# Fic/DOC family protein from Methanomethylovorans: a nanobody designed stepwise

The target is a Fic/DOC family protein from Methanomethylovorans, and the sequence used may be one domain of it. The binder is a nanobody.

Target sequence: MYIVTADNIKDIHDEVIANSGGSPGVLIIGTLEHISFECNRKQRAFVKAAVALHGVVTMHPFFDGNKRTGLAIAYVILRSHGYELQAEEEDIIDFLLQVACYKVDLKGVEEWFRKSTVRA

Starting nanobody sequence: QVQLQESGGGLVQAGGSLRLSCAASGRTFSKFNMGWFRQAPGKEREFVTAIISNGGSTNYADSVKGRFTISRDNAKNTAYLQMNSLKPEDTAVYYCAGKEIEGGESYDPTVYWGQGTQVTVSS

This is the structural model for those sequences.
């Protein structure tokens, strides 16, 4: 079982910034701890990944790169449970923007993962 | 678009204090999260501190906790970095950074940077 920690999310963020640019820095450390705690209370892959993505994207724990990091941590969680995200890049970008604009709630993220993943 | 200008840098002896200012112009300052970063010679730019747009939450790198304080005055469109108990290791160019919290149509809004101000801490 993959355990989500604030440090894991920070490490993923560091990698996201290194690979695709932007600025490092945690804006709100307590939010990372909160997201980690809520993720670890969930056992099902799609719920766990949805909590991580929605939390990072909407609560902005980082100064920069929240959308990319939210996607990256969700991908890690899905892969650790035997799932692979399979969606067109434009669909992913549009989805993340919708989440960031508060047009998709937690259940909506979970449902999107059900439609957009396959068993690996 | 926003433009950021740092001031207040200089030479100071170890144990001393400096206050940096970051004046913002252009877009609405109150919609920006603000941060301070620093870059020492031969090192990568590193995060120092950040403050959210309404001033309600701050975060600090471990190396500066208890010594540095970020604040903002949205009426003056200015962010500040109070640096106390300065150490030679704090010597760097300090950069102000701003990122708009409302970038609705932009997938990944840009970070705006100031030109930097030199802080040198002598023994």
């Amino acid at each position: 079982m993959y355990i989500v920690t604030a440090d894991n999310i920070k490490d993923i963020h560091d990698e996201v910034i290194a690979n695709s640019g932007g600025s490092p820095g945690v804006l709100i450390i307590g939010t990372l701890e909160h997201i980690s705690f809520e993720c670890n209370r969930k056992q099902r892959a799609f719920v766990k990944a949805a909590v991580a993505l929605h939390g990072v994207v909407t609560m902005h724990p980082f100064f920069d790169g929240n959308k990319r990091t939210g996607l990256a941590i969700a991908y890690v969680i899905l892969r650790s449970h035997g799932y692979e995200l399979q969606a067109e890049e434009e669909d992913i970008i549009d989805f993340l923007l919708q989440v960031a604009c508060y047009k998709v709630d937690l259940k909506g993220v979970e449902e999107w993962f059900r439609k957009s993943t396959v068993r690996a | 678009q926003v433009q950021l200008q740092e001031s207040g840098g200089g030479l100071v002896q170890a144990g001393g204090s400096l206050r940096l200012s970051c004046a913002a112009s252009g877009r609405t300052f109150s919609k920006f999260n603000m941060g301070w970063f620093r870059q020492a010679p031969g090192k990568e730019r590193e995060f120092v501190t950040a403050i959210i747009s309404n001033g309600g939450s701050t975060n600090y790198a471990d190396s500066v906790k208890g010594r540095f304080t970020i604040s903002r005055d949205n009426a003056k469109n200015t962010a500040y970095l109070q640096m106390n108990s300065l150490k030679p290791e704090d010597t760097a160019v300090y950069y102000c950074a701003g990122k708009e919290i409302e970038g609705g149509e932009s997938y990944d809004p840009t970070v705006y940077w100031g030109q930097g101000t030199q802080v040198t801490v002598s023994s």

Both chains are numbered sequentially from their first residue, so the nanobody numbers do not follow an antibody scheme. The structures and the outcomes described here all come from a structure prediction model; no assay has measured binding.

## Step 1: Ala50Ser + Glu105Pro

The first step changes two loops of the nanobody. Ala50, in CDR2, lies lightly against Leu27 and Phe63 in the target's loops. Glu105, in CDR3, makes only slight contact with the target's Leu97, on a helix. Ala50Ser adds a small polar group, and Glu105Pro replaces a flexible, charged residue with a rigid one.

The modelled interaction gets weaker, and the starting design stays the best so far. The model does not settle on a reliable placement for the variant, so there are no new contacts to read. One possible reason is that serine's polarity suits the greasy surroundings of Leu27 and Phe63 less well than alanine, but the step cannot separate the two mutations.

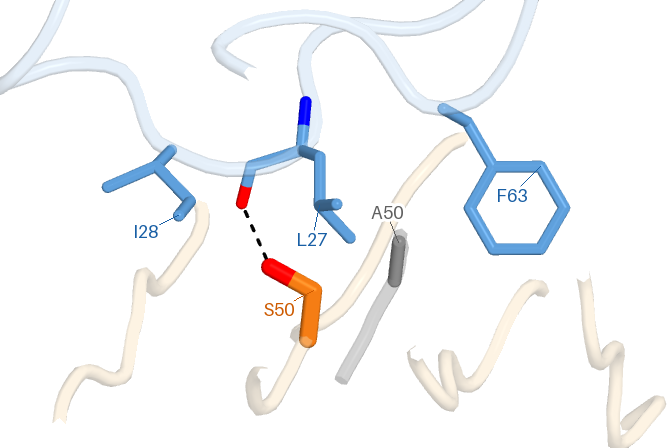
Close-up of Ala50Ser, with the old side chain in gray, the new one in orange and the target's Leu27, Ile28 and Phe63 in blue. Throughout, dashed lines are the polar contacts of just the one model drawn; the description keeps to bonds found in a majority of the models.

## Step 2: Gly35Ala + Glu102Asp

Gly35 sits in CDR1 and has no side chain, so it only grazes the target's Phe63. Glu102, in CDR3, has no lasting contact with the target. Gly35Ala adds a methyl group; Glu102Asp keeps the negative charge on a shorter side chain.

This pair comes out ahead in the prediction, and both mutations are carried forward. Ala35 now rests against Phe63. The binder's Asn33 also reaches Phe63, and its Phe47 reaches the target's Pro24. Asp102 still touches nothing steadily. The extra nonpolar contact from Ala35 probably helps, although the contribution of Glu102Asp remains unknown.

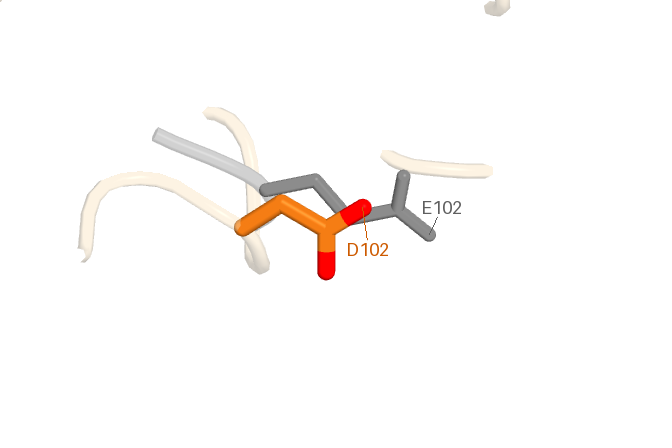
Close-up of Glu102Asp, where no target residue is close enough to be drawn.

## Step 3: Ile101Val + Ser106Pro

Both mutations fall in CDR3. Ile101 brushes the target's His60, and Ile101Val trims it slightly. Ser106 contributes through its backbone, which hydrogen-bonds to the target's Lys67, on a helix; Ser106Pro puts a rigid ring at that position.

Predicted affinity is much lower, so neither mutation is kept. No dependable placement emerges for the variant, and the fate of the Lys67 hydrogen bond cannot be read from it. Proline restricts the backbone, which may be costly where the backbone itself makes the contact. The effect of Ile101Val is not isolated.

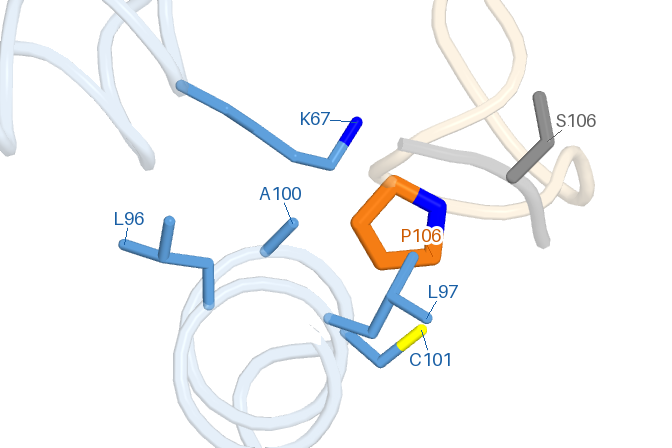
Close-up of Ser106Pro, with the variant laid onto the earlier design's pose and the target's Lys67, Leu96, Leu97, Ala100 and Cys101 drawn.

## Step 4: Tyr107Arg + Pro109Tyr

Tyr107 is a major CDR3 contact: its side chain lies against the target's Lys67, Ile93 and Leu96. Nearby, Pro109 lightly meets Asp64 and Lys67. Tyr107Arg exchanges an aromatic ring for a positively charged chain, while Pro109Tyr introduces a ring two positions further on.

The pair is predicted to diminish binding, and the best design so far is unchanged. Arg107 now contacts only Leu97, while Tyr109 takes up packing against Lys67. The binder's Asp108 also loses its salt bridge with the target's Arg68. A likely factor is that arginine brings positive charge to a site that already holds Lys67 and gives up the aromatic contact.

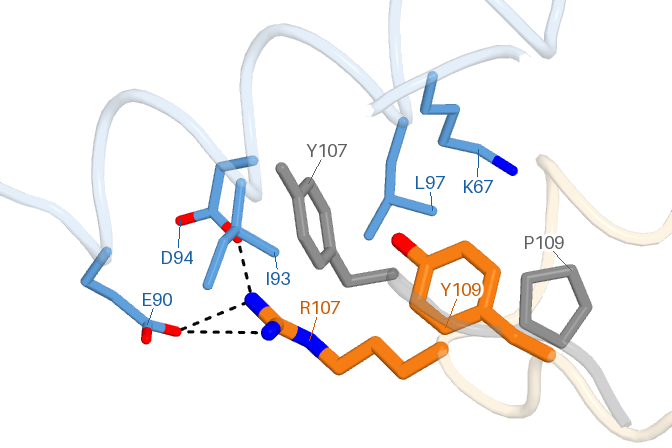
Close-up of Tyr107Arg + Pro109Tyr, with the old binder laid onto the new pose and the target's Lys67, Glu90, Ile93, Asp94 and Leu97 drawn.

## Step 5: Ile52Val + Val111Asp

Ile52, in CDR2, packs against Leu27 and Ile28 in a target loop. Val111, late in CDR3, packs against Phe63 and Asp64. Ile52Val is a small trim within the same chemistry, whereas Val111Asp turns a greasy side chain into a negatively charged one.

The variant comes out behind in the prediction and is dropped. Val52 keeps both of the old contacts. Asp111 hydrogen-bonds to the target's Ser23 but sits near Asp64, which carries the same charge. Elsewhere, the binder's Phe37 loses contact with Ser23 and its Phe47 with Pro24. Repulsion between the two aspartates is a plausible cause, though Ile52Val may contribute as well.

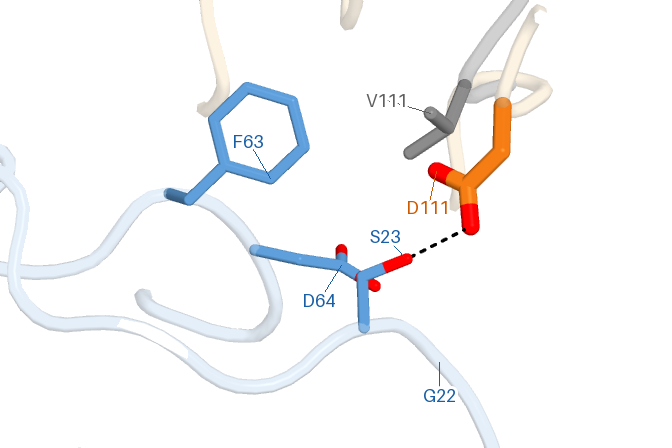
Close-up of Val111Asp, with the target's Gly22, Ser23, Phe63 and Asp64 drawn.

## Step 6: Lys99Gln + Tyr107Leu

Lys99, in CDR3, packs against Phe63 and forms a salt bridge with Asp64. Lys99Gln removes the positive charge but leaves a polar side chain. Tyr107, still lying against Lys67, Ile93 and Leu96, becomes a nonpolar residue without a ring in Tyr107Leu.

The combination is predicted to be strongly deleterious, and the best design so far stands. The model gives no trustworthy placement, so the replacement contacts are unknown. Losing the aromatic ring at 107 may matter, but this step alone cannot distinguish that from losing the charge at 99.

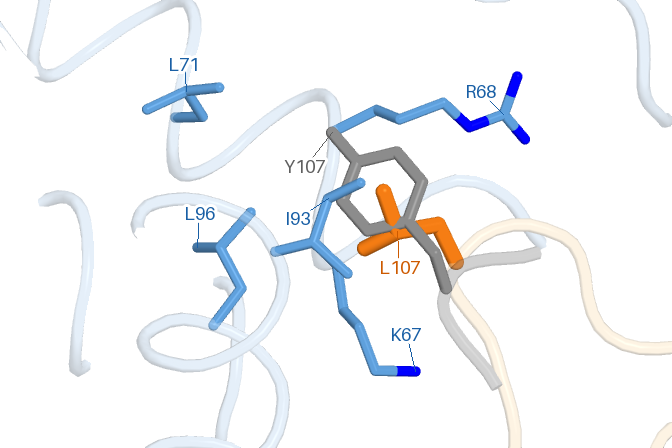
Close-up of Tyr107Leu, with the target's Lys67, Arg68, Leu71, Ile93 and Leu96 drawn.

## Step 7: Lys99Gln + Tyr107Phe

Lys99Gln returns, again replacing the residue that pairs with Asp64 and packs on Phe63. This time its partner is Tyr107Phe, which removes tyrosine's hydroxyl but keeps the ring that faces Lys67, Ile93 and Leu96.

The pair is predicted to be neutral, so it is not adopted. Gln99 still packs against Phe63 and exchanges the salt bridge for a hydrogen bond to Asp64. Phe107 retains all the contacts of Tyr107 and adds Arg68. Since only residue 107 differs from the previous step, leucine accounts for that variant's much poorer result in the Gln99 background. An aromatic side chain appears to suit this site better.

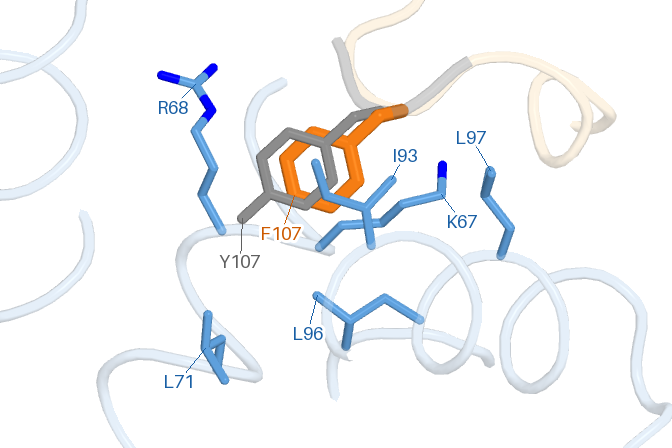
Close-up of Tyr107Phe, with the target's Lys67, Arg68, Leu71, Ile93, Leu96 and Leu97 drawn.

## Step 8: Tyr107Phe + Pro109Gly

Tyr107Phe is now tried with Lys99 left in place. The position begins once more as a tyrosine against Lys67, Ile93 and Leu96. Its new partner, Pro109Gly, replaces a residue that only skims Asp64 and Lys67 with the smallest and most flexible one.

The modelled interaction gets stronger, and both mutations join the best design so far. Phe107 packs on Lys67, Arg68, Ile93 and Leu96, and its backbone hydrogen-bonds to Lys67. Gly109 has no steady contact, while Phe37 and Phe47 give up Ser23 and Pro24, respectively. The ring's nonpolar character fits Ile93 and Leu96, but the share due to Pro109Gly is unresolved.

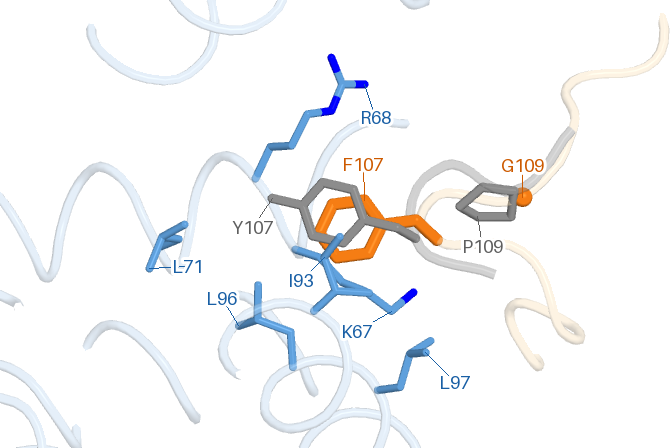
Close-up of Tyr107Phe + Pro109Gly, with the target's Lys67, Arg68, Leu71, Ile93, Leu96 and Leu97 drawn.

## Step 9: Val111Leu

This mutation stands alone. Val111 packs against Phe63 and Asp64, and Val111Leu enlarges the side chain while keeping it nonpolar.

Predicted affinity is lower, and valine stays. Yet Leu111 holds both earlier contacts and adds Ser23, which Phe37 also regains. The contact list therefore does not explain the loss. Leucine's extra bulk may fit less comfortably here.

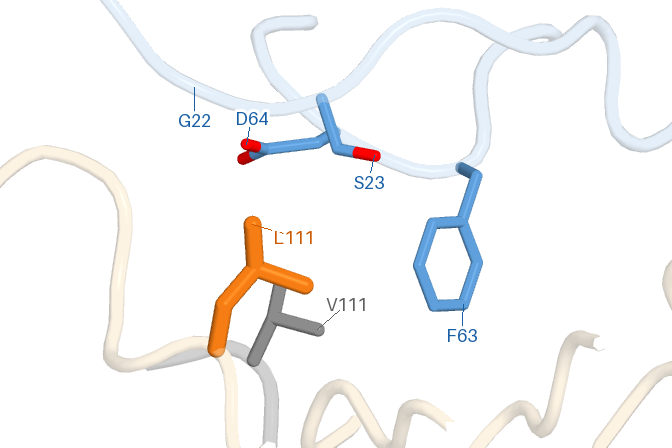
Close-up of Val111Leu, with the target's Gly22, Ser23, Phe63 and Asp64 drawn.

## Step 10: Ile52Thr

Another single mutation returns to CDR2, where Ile52 rests on Leu27 and Ile28. Ile52Thr makes the side chain smaller and gives it a hydroxyl group.

The change is predicted to be beneficial and is carried forward. Thr52 packs against the same two residues, so the contacts offer no explanation for the gain. They do show that this smaller, more polar side chain can still cover the greasy patch.

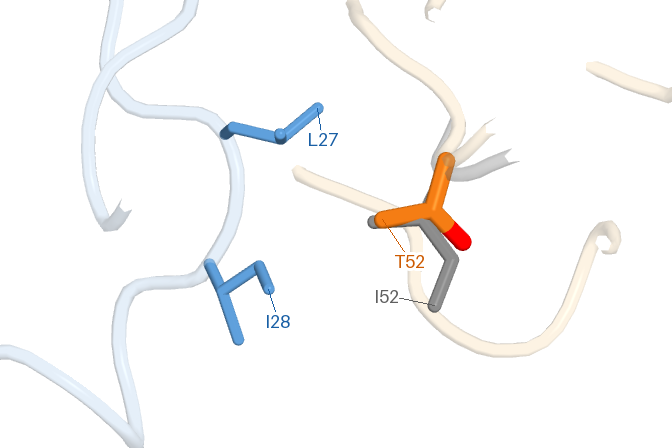
Close-up of Ile52Thr, with the target's Leu27 and Ile28 drawn.

## Step 11: Gly104Pro + Asp108Ile

Gly104, in CDR3, lies lightly against the helix residues Leu97 and Cys101. Asp108 forms a salt bridge with the target's Arg68. Gly104Pro stiffens the loop, and Asp108Ile replaces a charged group with a greasy one.

The result is a weaker modelled interaction, and the pair is set aside. Pro104 packs more firmly on Cys101, but Ile108 only grazes Asp64 and Arg68. Isoleucine has no charge with which to pair with Arg68, a likely part of the loss; the effect of Gly104Pro is not separated from it.

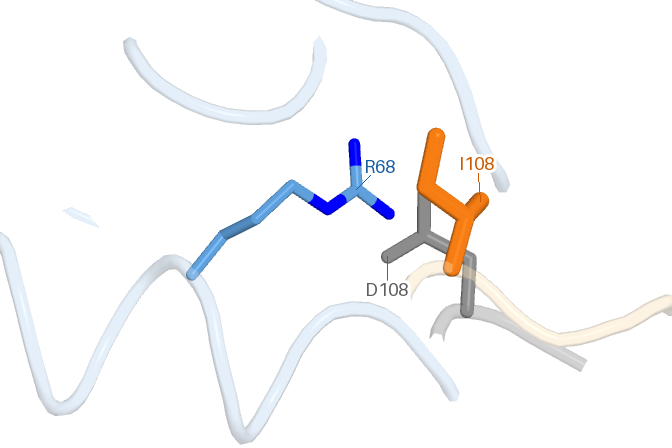
Close-up of Asp108Ile, with the target's Arg68 drawn.

## Step 12: Ile51Tyr + Phe107Trp

Ile51, in CDR2, makes slight contact with Leu27. Phe107 packs on Lys67, Arg68, Ile93 and Leu96, with its backbone hydrogen-bonded to Lys67. Ile51Tyr and Phe107Trp both install larger aromatic side chains.

Together they are predicted to diminish binding severely, and the best design so far keeps its isoleucine and phenylalanine. Trp107 preserves every listed contact of Phe107, and the binder's Asn59 even gains packing on Leu27. Tyr51 has no steady contact. These contacts do not account for so large a drop; added bulk at either position could be responsible.

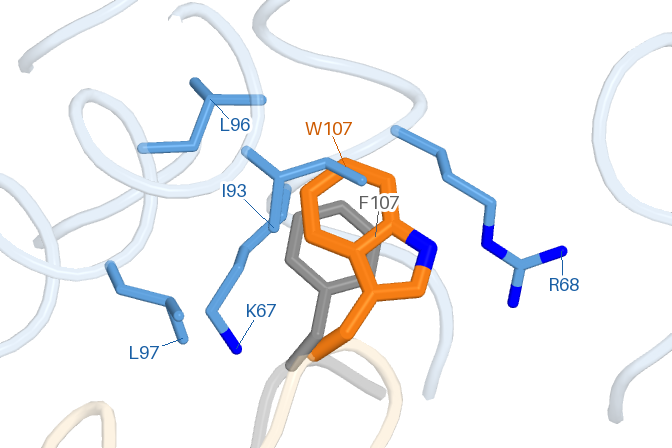
Close-up of Phe107Trp, with the target's Lys67, Arg68, Ile93, Leu96 and Leu97 drawn.

## Step 13: Phe32Tyr + Gly103Glu

Neither original residue has a steady contact with the target. Phe32 is in CDR1 and Gly103 in CDR3. Phe32Tyr adds a hydroxyl to an aromatic ring, and Gly103Glu adds a negatively charged side chain.

The pair is predicted to boost binding, and both mutations are retained. Even so, Tyr32 and Glu103 remain without steady target contacts. Nothing at the modelled interface explains the improvement or shows which mutation matters.

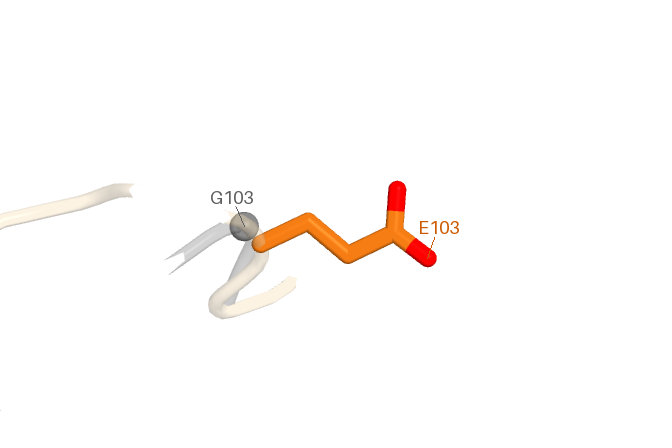
Close-up of Gly103Glu, where no target residue is close enough to be drawn.

## Step 14: Ile51Thr + Ala97Pro

Ile51 again starts with its light touch on Leu27, and Ile51Thr makes it smaller and more polar. Ala97, in CDR3, packs against Phe63; Ala97Pro substitutes a more rigid residue.

Predicted affinity falls sharply, and the best design so far is unaltered. Thr51 still grazes Leu27 and Pro97 still packs on Phe63, so the contacts do not reveal the cause. Proline's restriction of the loop is one possibility, with Ile51Thr an equally untested contributor.

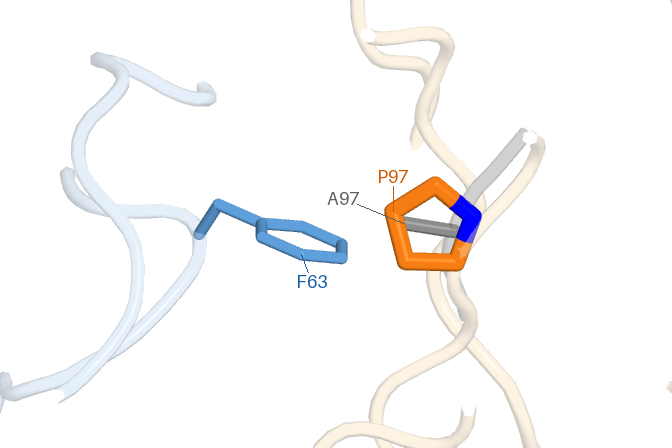
Close-up of Ala97Pro, with the target's Phe63 drawn.

## Step 15: Ala97Glu + Asp108Glu

Ala97 packs against Phe63, while Asp108 both packs on Arg68 and forms a salt bridge with it. Ala97Glu places a long, charged side chain at the first site. Asp108Glu preserves the negative charge at the second but lengthens the side chain.

This variant comes out far behind in the prediction and is rejected. With no reliable placement, its contacts cannot be compared. A charged group in place of alanine beside Phe63 may be unfavorable, but the step does not tell the two mutations apart.

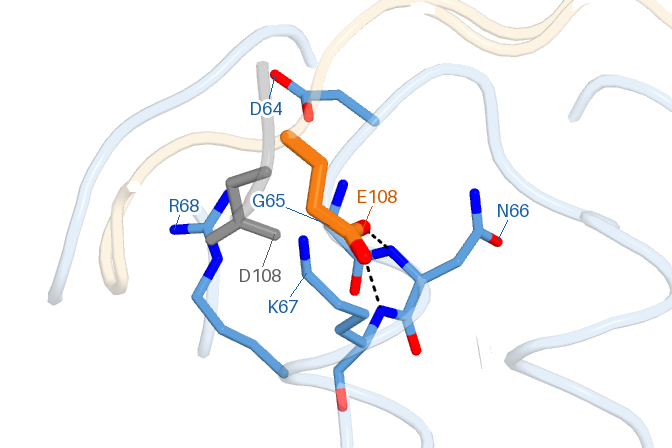
Close-up of Asp108Glu, with the target's Asp64, Gly65, Asn66, Lys67 and Arg68 drawn.

## The final design

The overall best is the design reached with Phe32Tyr + Gly103Glu. It also carries Gly35Ala, Ile52Thr, Glu102Asp, Tyr107Phe and Pro109Gly, and its predicted affinity is far higher than that of the starting nanobody.

Final nanobody sequence: QVQLQESGGGLVQAGGSLRLSCAASGRTFSKYNMAWFRQAPGKEREFVTAITSNGGSTNYADSVKGRFTISRDNAKNTAYLQMNSLKPEDTAVYYCAGKEIDEGESFDGTVYWGQGTQVTVSS

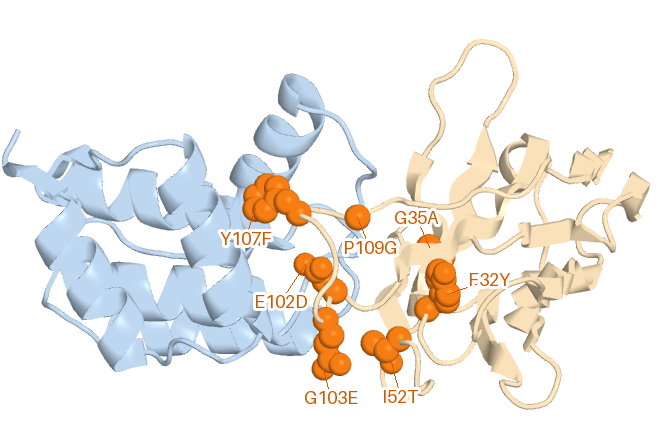
The whole final complex, with the target in pale blue, the binder in pale orange and the side chains that differ from the start shown as orange spheres.

## What this target wants from a binder

The predictions favor an aromatic side chain at binder position 107, against the target's Lys67, Arg68, Ile93 and Leu96. Phenylalanine is in the final design; arginine, leucine and tryptophan all appear in losing pairs, with the case against leucine the clearest. Keeping the ring is therefore not sufficient by itself.

Around Phe63, small nonpolar residues do well. Ala35 and Ala97 both pack there, and Val111 is preferred to leucine in a direct comparison. Aspartate at 111 also loses, though alongside another mutation. At position 52, threonine is predicted to be better than isoleucine while covering the same Leu27 and Ile28.

Charge should complement the target. Asp108 pairs with Arg68, and both replacements tried there lose, always in company. Lys99 pairs with Asp64, but glutamine is tolerated alongside Tyr107Phe, so a full positive charge may not be essential.

The final model also shows Asn33 on Leu27 and Phe63, Phe37 on Pro24 and Phe63, Phe47 on Gly25, and Ser57 on Ile28. The side chain of Asn59 hydrogen-bonds to the backbone of Val26. None of these five positions is mutated, so keeping them is a cautious choice rather than a tested rule.

The predictions give reason to avoid new prolines in CDR3: those at 97, 104, 105 and 106 all occur in losing pairs, though none is tested alone. Changes at Ile51 also fare badly in both pairs that include them. Finally, the gain with Phe32Tyr + Gly103Glu is a reminder that direct contacts do not explain every predicted improvement.